Mutating a nanobody against the ribonuclease VapC

The target was the ribonuclease VapC from an unclassified Candidatus Kentron. The nanobody was modelled against a patch of strands and loops, bordered by helices, where charged and hydrophobic side chains lay close together. All structures and binding effects described here were computed, and none was measured.

Target sequence: MKLVADTSAFAAILFQEPECDRFRKALLGAERVLISTAALVELHLIVSHRYGPAGILQMQRLLDLPLFAAVPIDGAMAKAAMNAFESWGKGRHPAGLNFGDLFSYALAKTRGLPLLFKGEDFSQTDIIPAITPTATG

Starting nanobody: QVQLQESGGGLVQAGGSLRLSCAASGSISNVKGITWYRQAPGKQREWVATMYSLGILKYASSVEGRFTLSRDNAKNTVYLQMNSLKPEDTAVYYCNLFRGYIDYWGQGTQVTVSS

Backbone model:
Amino acid sequence: MKLVADTSAFAAILFQEPECDRFRKALLGAERVLISTAALVELHLIVSHRYGPAGILQMQRLLDLPLFAAVPIDGAMAKAAMNAFESWGKGRHPAGLNFGDLFSYALAKTRGLPLLFKGEDFSQTDIIPAITPTATG
Amino acid sequence: QVQLQESGGGLVQAGGSLRLSCAASGSISNVKGITWYRQAPGKQREWVATMYSLGILKYASSVEGRFTLSRDNAKNTVYLQMNSLKPEDTAVYYCNLFRGYIDYWGQGTQVTVSS
């Protein structure tokens, strides 16, 4: 199965958050995992702030696996992200997608792929989740 | 530009074996993996097996234990050895090469397994 992973899925693994094993199994069990270059930048910022160079090294080791691919943002994906804002964006809809969320959503929609995410960011949208959401603990 | 040529398909009786080949030519630097897909008439294309650049092999559960990936680096060729073939393995088999998010496809080779 091919899937798109949001920043939150990678963060769950790298920060050893609750349910990190579910996200690890989903990512490493996939045939191919796509991440937008916007989400990749967001992940870098989060990991750098939290764990510095050691965290960046761990992030690089994970993302160097050949099943992962960064997808550049082109005009079509930018347009899809703008439309996603009008439909689901913060201040437009209870889903409240933030700037980074828009590109993970846009990539999943334009590729027709399920999205792997942690939390409830995307659950109020029409995105197809890559794993069954669990109750928030 | 990458070109892929599949070969080795044909008609075989159930329980038999075939070996498919996927030969790659052209600009093949930075390949992340080679995947076999198959498509039966009226069905969606399905993943069969992937050989990743680090030598990691993955198989669909429907073929695990029966199909085996191997490669010949000198010929830039990946092989799919298909043993214990069943009628449900009948499909057009496609080779796919990827460098991340960019995919290249072969034309396909027909495998027909008669009962």

Numbering runs sequentially along each chain, without an antibody scheme. The nanobody's framework residues Y37 and W47 met target E31, CDR1 and CDR2 leaned on target P66, and CDR3 reached target K2, R32 and V71. Each design was made from the best so far, called the parent, and compared with it.

The first design was L54I/G100K. In CDR2, L54 had rested on target P66, while the backbone of G100 in CDR3 had hydrogen-bonded to target R32. Predicted affinity fell sharply. No reliable pose emerged; lysine may have crowded a close backbone approach, but either mutation could have been responsible.

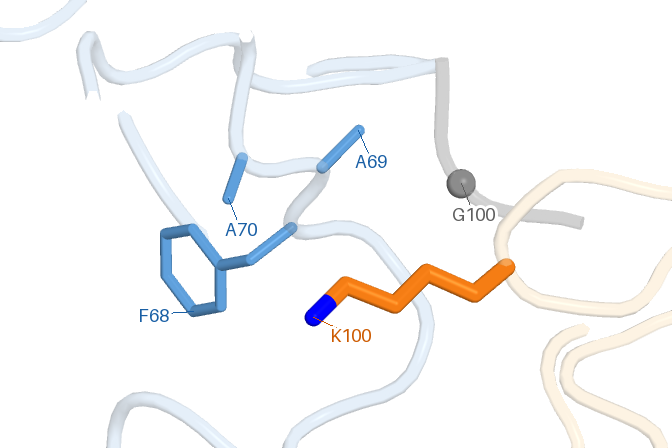
G100K beside target F68, A69 and A70, with the old residue in gray, the new in orange and the target's in blue. Dashes in these pictures mark polar contacts in a single prediction; some don't hold up in repeat predictions, and the text doesn't count them.

F98E replaced a CDR3 ring that lay against target R32. The result was a large fall in predicted affinity, with no dependable pose. Glutamate can pair with arginine, but a flat face for it to lie on apparently mattered more.

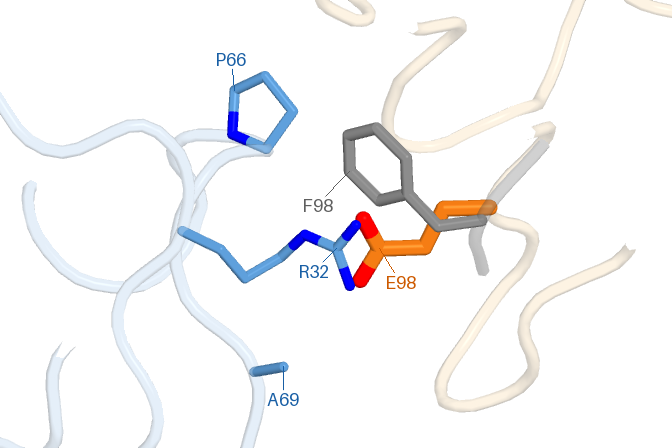
F98E overlaid on the parent's pose, near target R32, P66 and A69.

L54N put a small amide in place of the leucine touching target P66. Predicted affinity rose, and this design became the parent. N54 still touched P66, and binder Y52 gained packing against target E31, so the smaller, polar residue may have let CDR2 settle more comfortably.

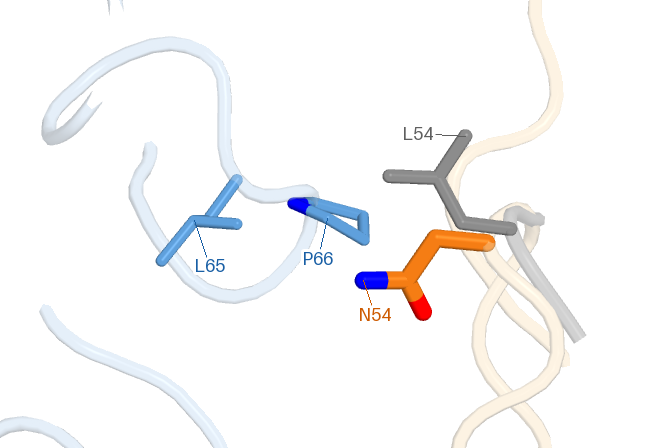
L54N beside target L65 and P66.

R99K/Y101D changed two CDR3 residues. R99 had no consistent target contact, whereas Y101 lay on target V71 and P72. Predicted affinity rose, and both mutations were carried forward with N54. K99 made no lasting contact either. D101 gave up P72, kept V71 and formed a salt bridge with target R111, while binder D103 lost its bridge to target K2. The new charge pair was the likeliest benefit, though the two mutations were not separated.

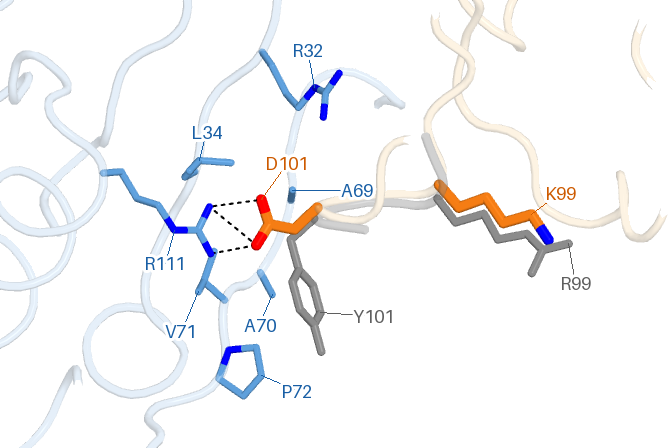
R99K/Y101D with target residues including V71, P72 and R111.

K32L removed the charge from the CDR1 residue touching target P66. Predicted affinity dropped steeply. Leucine still reached P66, but the backbone hydrogen bond from binder G100 to target R32 disappeared, suggesting that the lysine helped position CDR3.

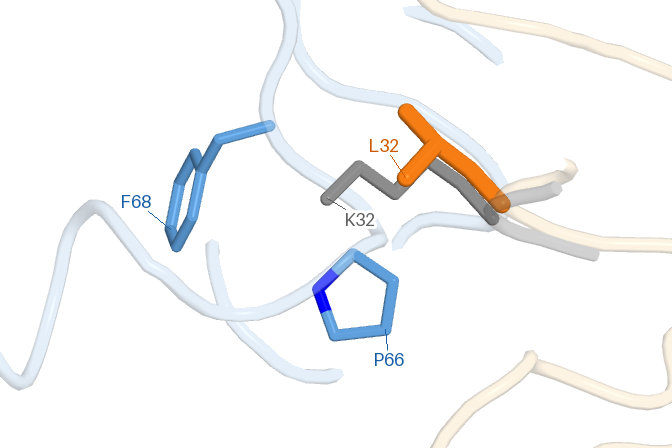
Binder K32L beside target P66 and F68.

In K58I/D101F, the CDR2 lysine had hydrogen-bonded to the backbone of target L28 and A30, and the aspartate had contacted target V71 and R111. Predicted affinity fell far below the parent's, and the nanobody could not be placed with confidence. Neither hydrophobic replacement could make the polar contacts, so both may have contributed.

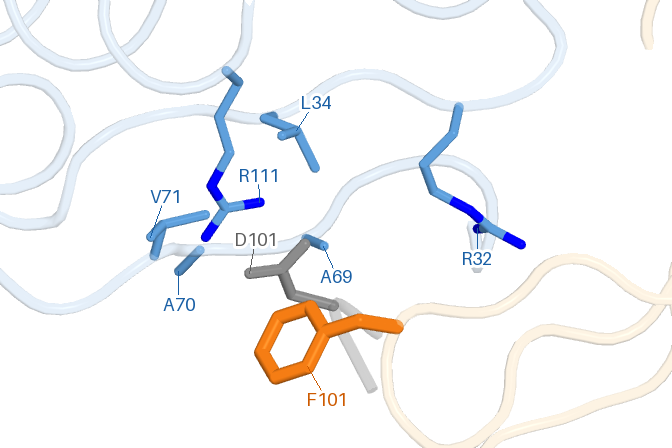
D101F with target residues including L34, V71 and R111.

K32N/D103K altered the lysine on target P66 and the CDR3 aspartate that paired with target R32. A large loss of predicted affinity followed, with the pose unresolved. Placing lysine near the target arginine was plausibly repulsive, although losing binder K32 may also have mattered.

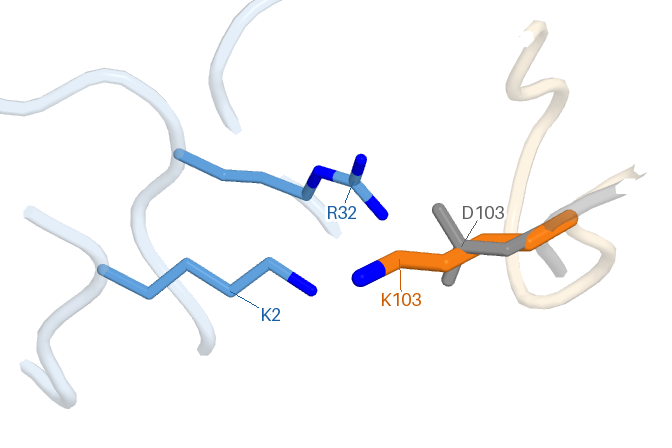
D103K overlaid on the parent's pose, near target K2 and R32.

F98Y/D101L added a hydroxyl to the ring on target R32 and replaced the aspartate beside target V71 and R111. Predicted affinity fell heavily. There was no trustworthy pose; leucine could not have kept the salt bridge, but the hydroxyl's own effect remained unknown.

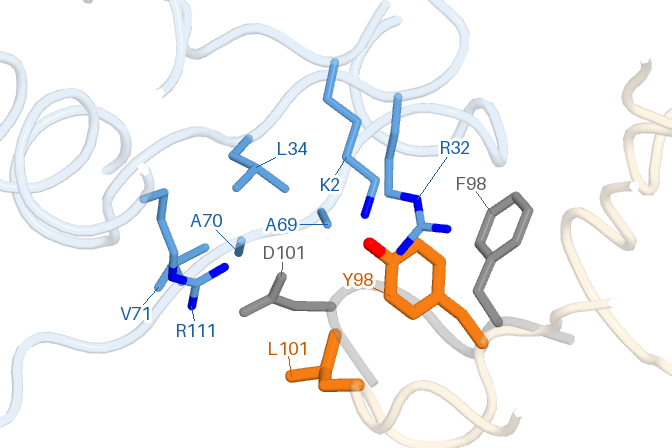
F98Y/D101L on the parent's pose, near target R32, V71 and R111.

Y52N/D101N introduced two amides. Y52 in CDR2 had hydrogen-bonded to the backbone of target E31 and rested against P66 and L67, while D101 had paired with target R111. Predicted affinity was much lower, and no clear binding mode emerged. Losing the ring, the charge or both could have explained it.

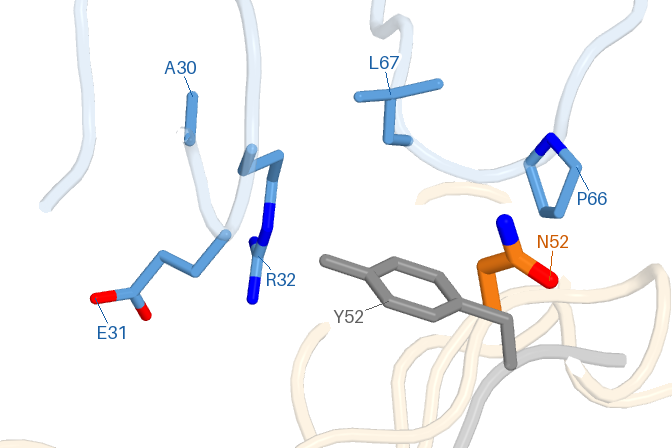
Y52N on the parent's pose, near target E31, P66 and L67.

D103V changed only the aspartate bridging to target R32. This brought a steep fall in predicted affinity and left the pose uncertain. Since a neutral replacement was enough to do this, the salt bridge probably served as an anchor.

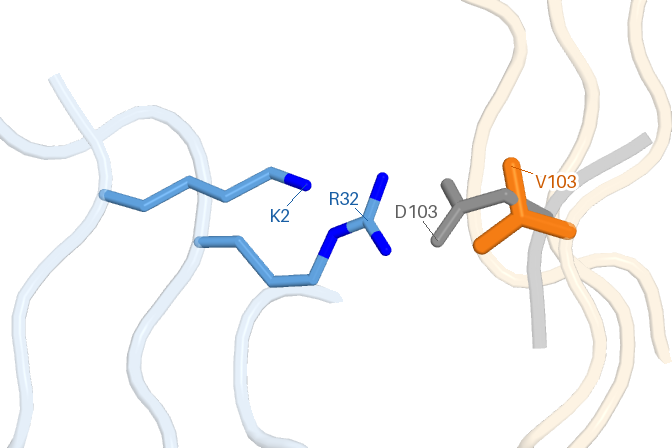
D103V on the parent's pose, near target K2 and R32.

K32R/Y52V changed two binder residues touching target P66, the tyrosine also contacting E31 and L67. Predicted affinity dropped a long way, without a convincing pose. Arginine preserved the charge, which made the short valine the more obvious suspect, though neither was tested alone.

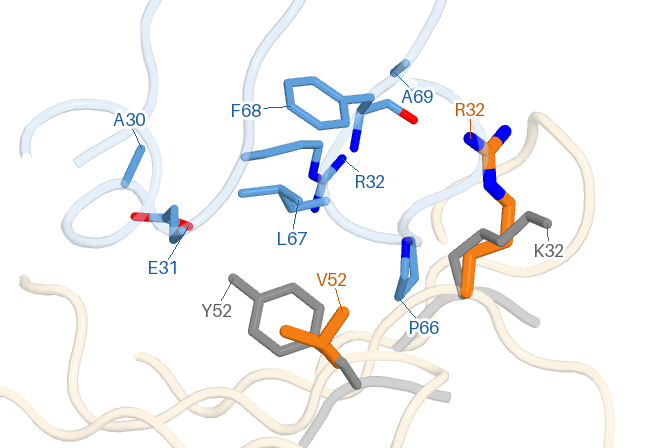
Binder K32R/Y52V on the parent's pose, near target E31, P66 and L67.

Y52G/G100D removed the side chain spanning target E31, P66 and L67, and added one where the binder backbone bonded to target R32. Predicted affinity fell sharply. No settled pose was found; the pair may have opened a gap in one place and crowded another.

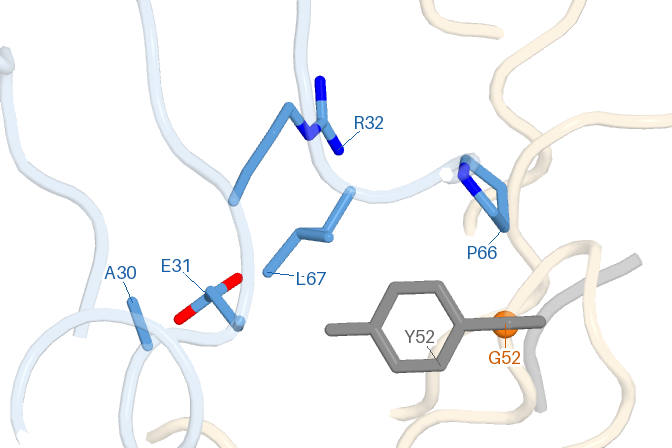
Y52G on the parent's pose, near target E31, P66 and L67.

Y52L/F98Y altered both the ring against target P66 and L67 and the ring against target R32. The fall in predicted affinity was large, and the placement unreliable. Leucine kept some hydrophobic bulk but lacked tyrosine's reach and hydroxyl, a plausible cost that could not be separated from F98Y.

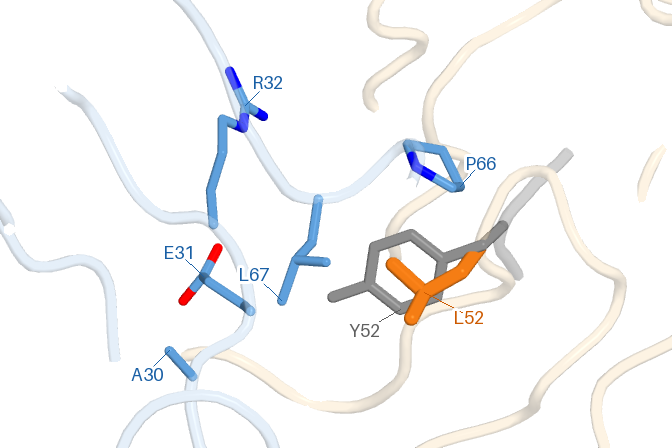
Y52L on the parent's pose, near target E31, P66 and L67.

Y52F took just the hydroxyl from the tyrosine that bonded to the target E31 backbone. Predicted affinity fell steeply, and no credible pose remained. The ring alone was evidently insufficient, which pointed to the hydrogen bond as an important part of this contact.

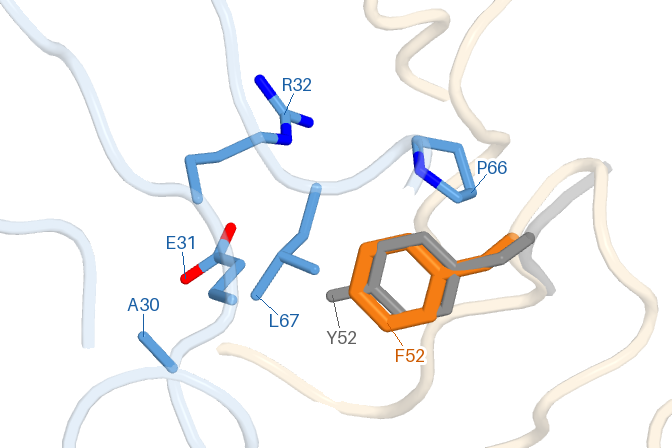
Y52F with target residues including E31, P66 and L67.

Y52W put a larger aromatic where tyrosine met target E31, P66 and L67. Predicted affinity ended far below the parent's, with the pose in doubt. Tryptophan can donate a hydrogen bond, but its donor sits elsewhere on a wider ring and probably could not reproduce the geometry.

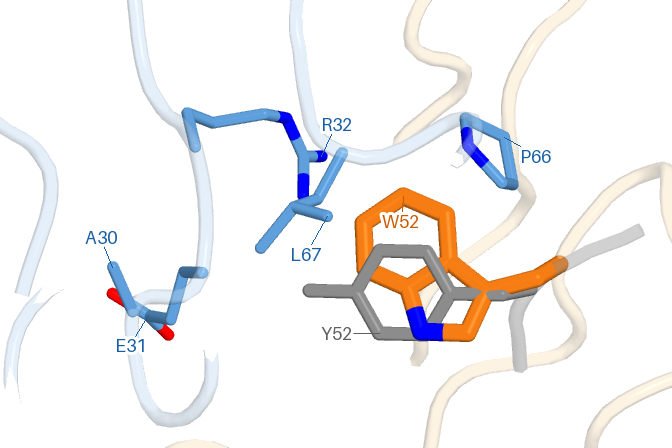
Y52W with target residues including E31, P66 and L67.

Y52D/K58Q replaced two residues that bonded to the target backbone, Y52 at E31 and K58 at L28 and A30. Predicted affinity fell greatly, and the complex was poorly defined. Aspartate may have been repelled by target E31, and neutral glutamine may have held the backbone less well than lysine.

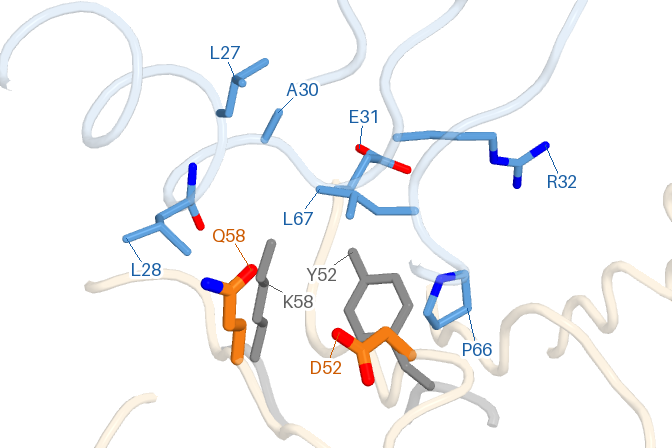
Y52D/K58Q on the parent's pose, near target L28, A30, E31 and P66.

D101I put a branched hydrophobic residue in place of the aspartate contacting target V71 and R111. Predicted affinity dropped sharply. Isoleucine still touched V71, but the R111 salt bridge was gone, as was the bond from binder G100 to target R32. Packing alone apparently could not replace a charge pair that may also have steadied CDR3.

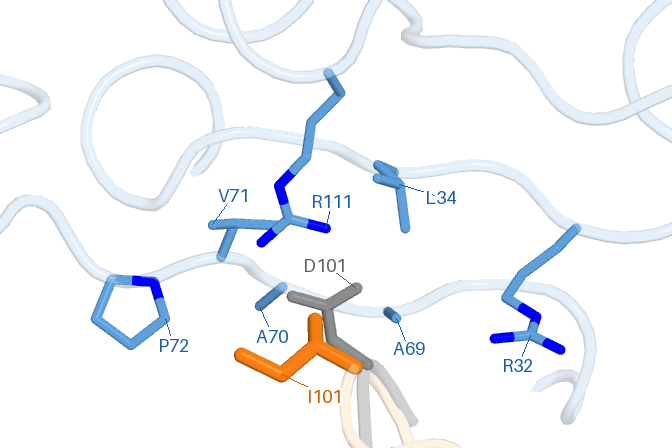
D101I with target residues including R32, V71 and R111.

The best design overall carried L54N/R99K/Y101D. Its predicted affinity was far above that of the starting nanobody, and its interface was modelled with moderate confidence.

Final sequence: QVQLQESGGGLVQAGGSLRLSCAASGSISNVKGITWYRQAPGKQREWVATMYSNGILKYASSVEGRFTLSRDNAKNTVYLQMNSLKPEDTAVYYCNLFKGDIDYWGQGTQVTVSS

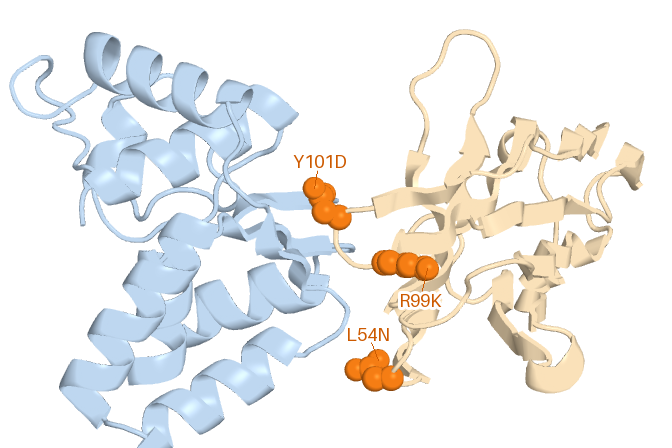
The whole final complex, with the target in pale blue, the binder in pale orange and side chains that differ from the start as orange spheres.

The predictions favored a binder that met this target's arginines with acids, D101 at target R111 and D103 at target R32, with the F98 ring and the G100 backbone also engaging that same R32. They favored tyrosine specifically at binder position 52, bonding to the target E31 backbone while covering P66 and L67. Beside target P66, they preferred asparagine to leucine at binder position 54, and lysine to leucine at 32. Binder Y37, W47 and K58 completed the contacts from target L28 to E31, although none was tested alone. The changes to avoid, on these predictions, were exchanging either CDR3 acid for a hydrophobic residue, putting an acid in place of F98, and replacing Y52, even with another aromatic.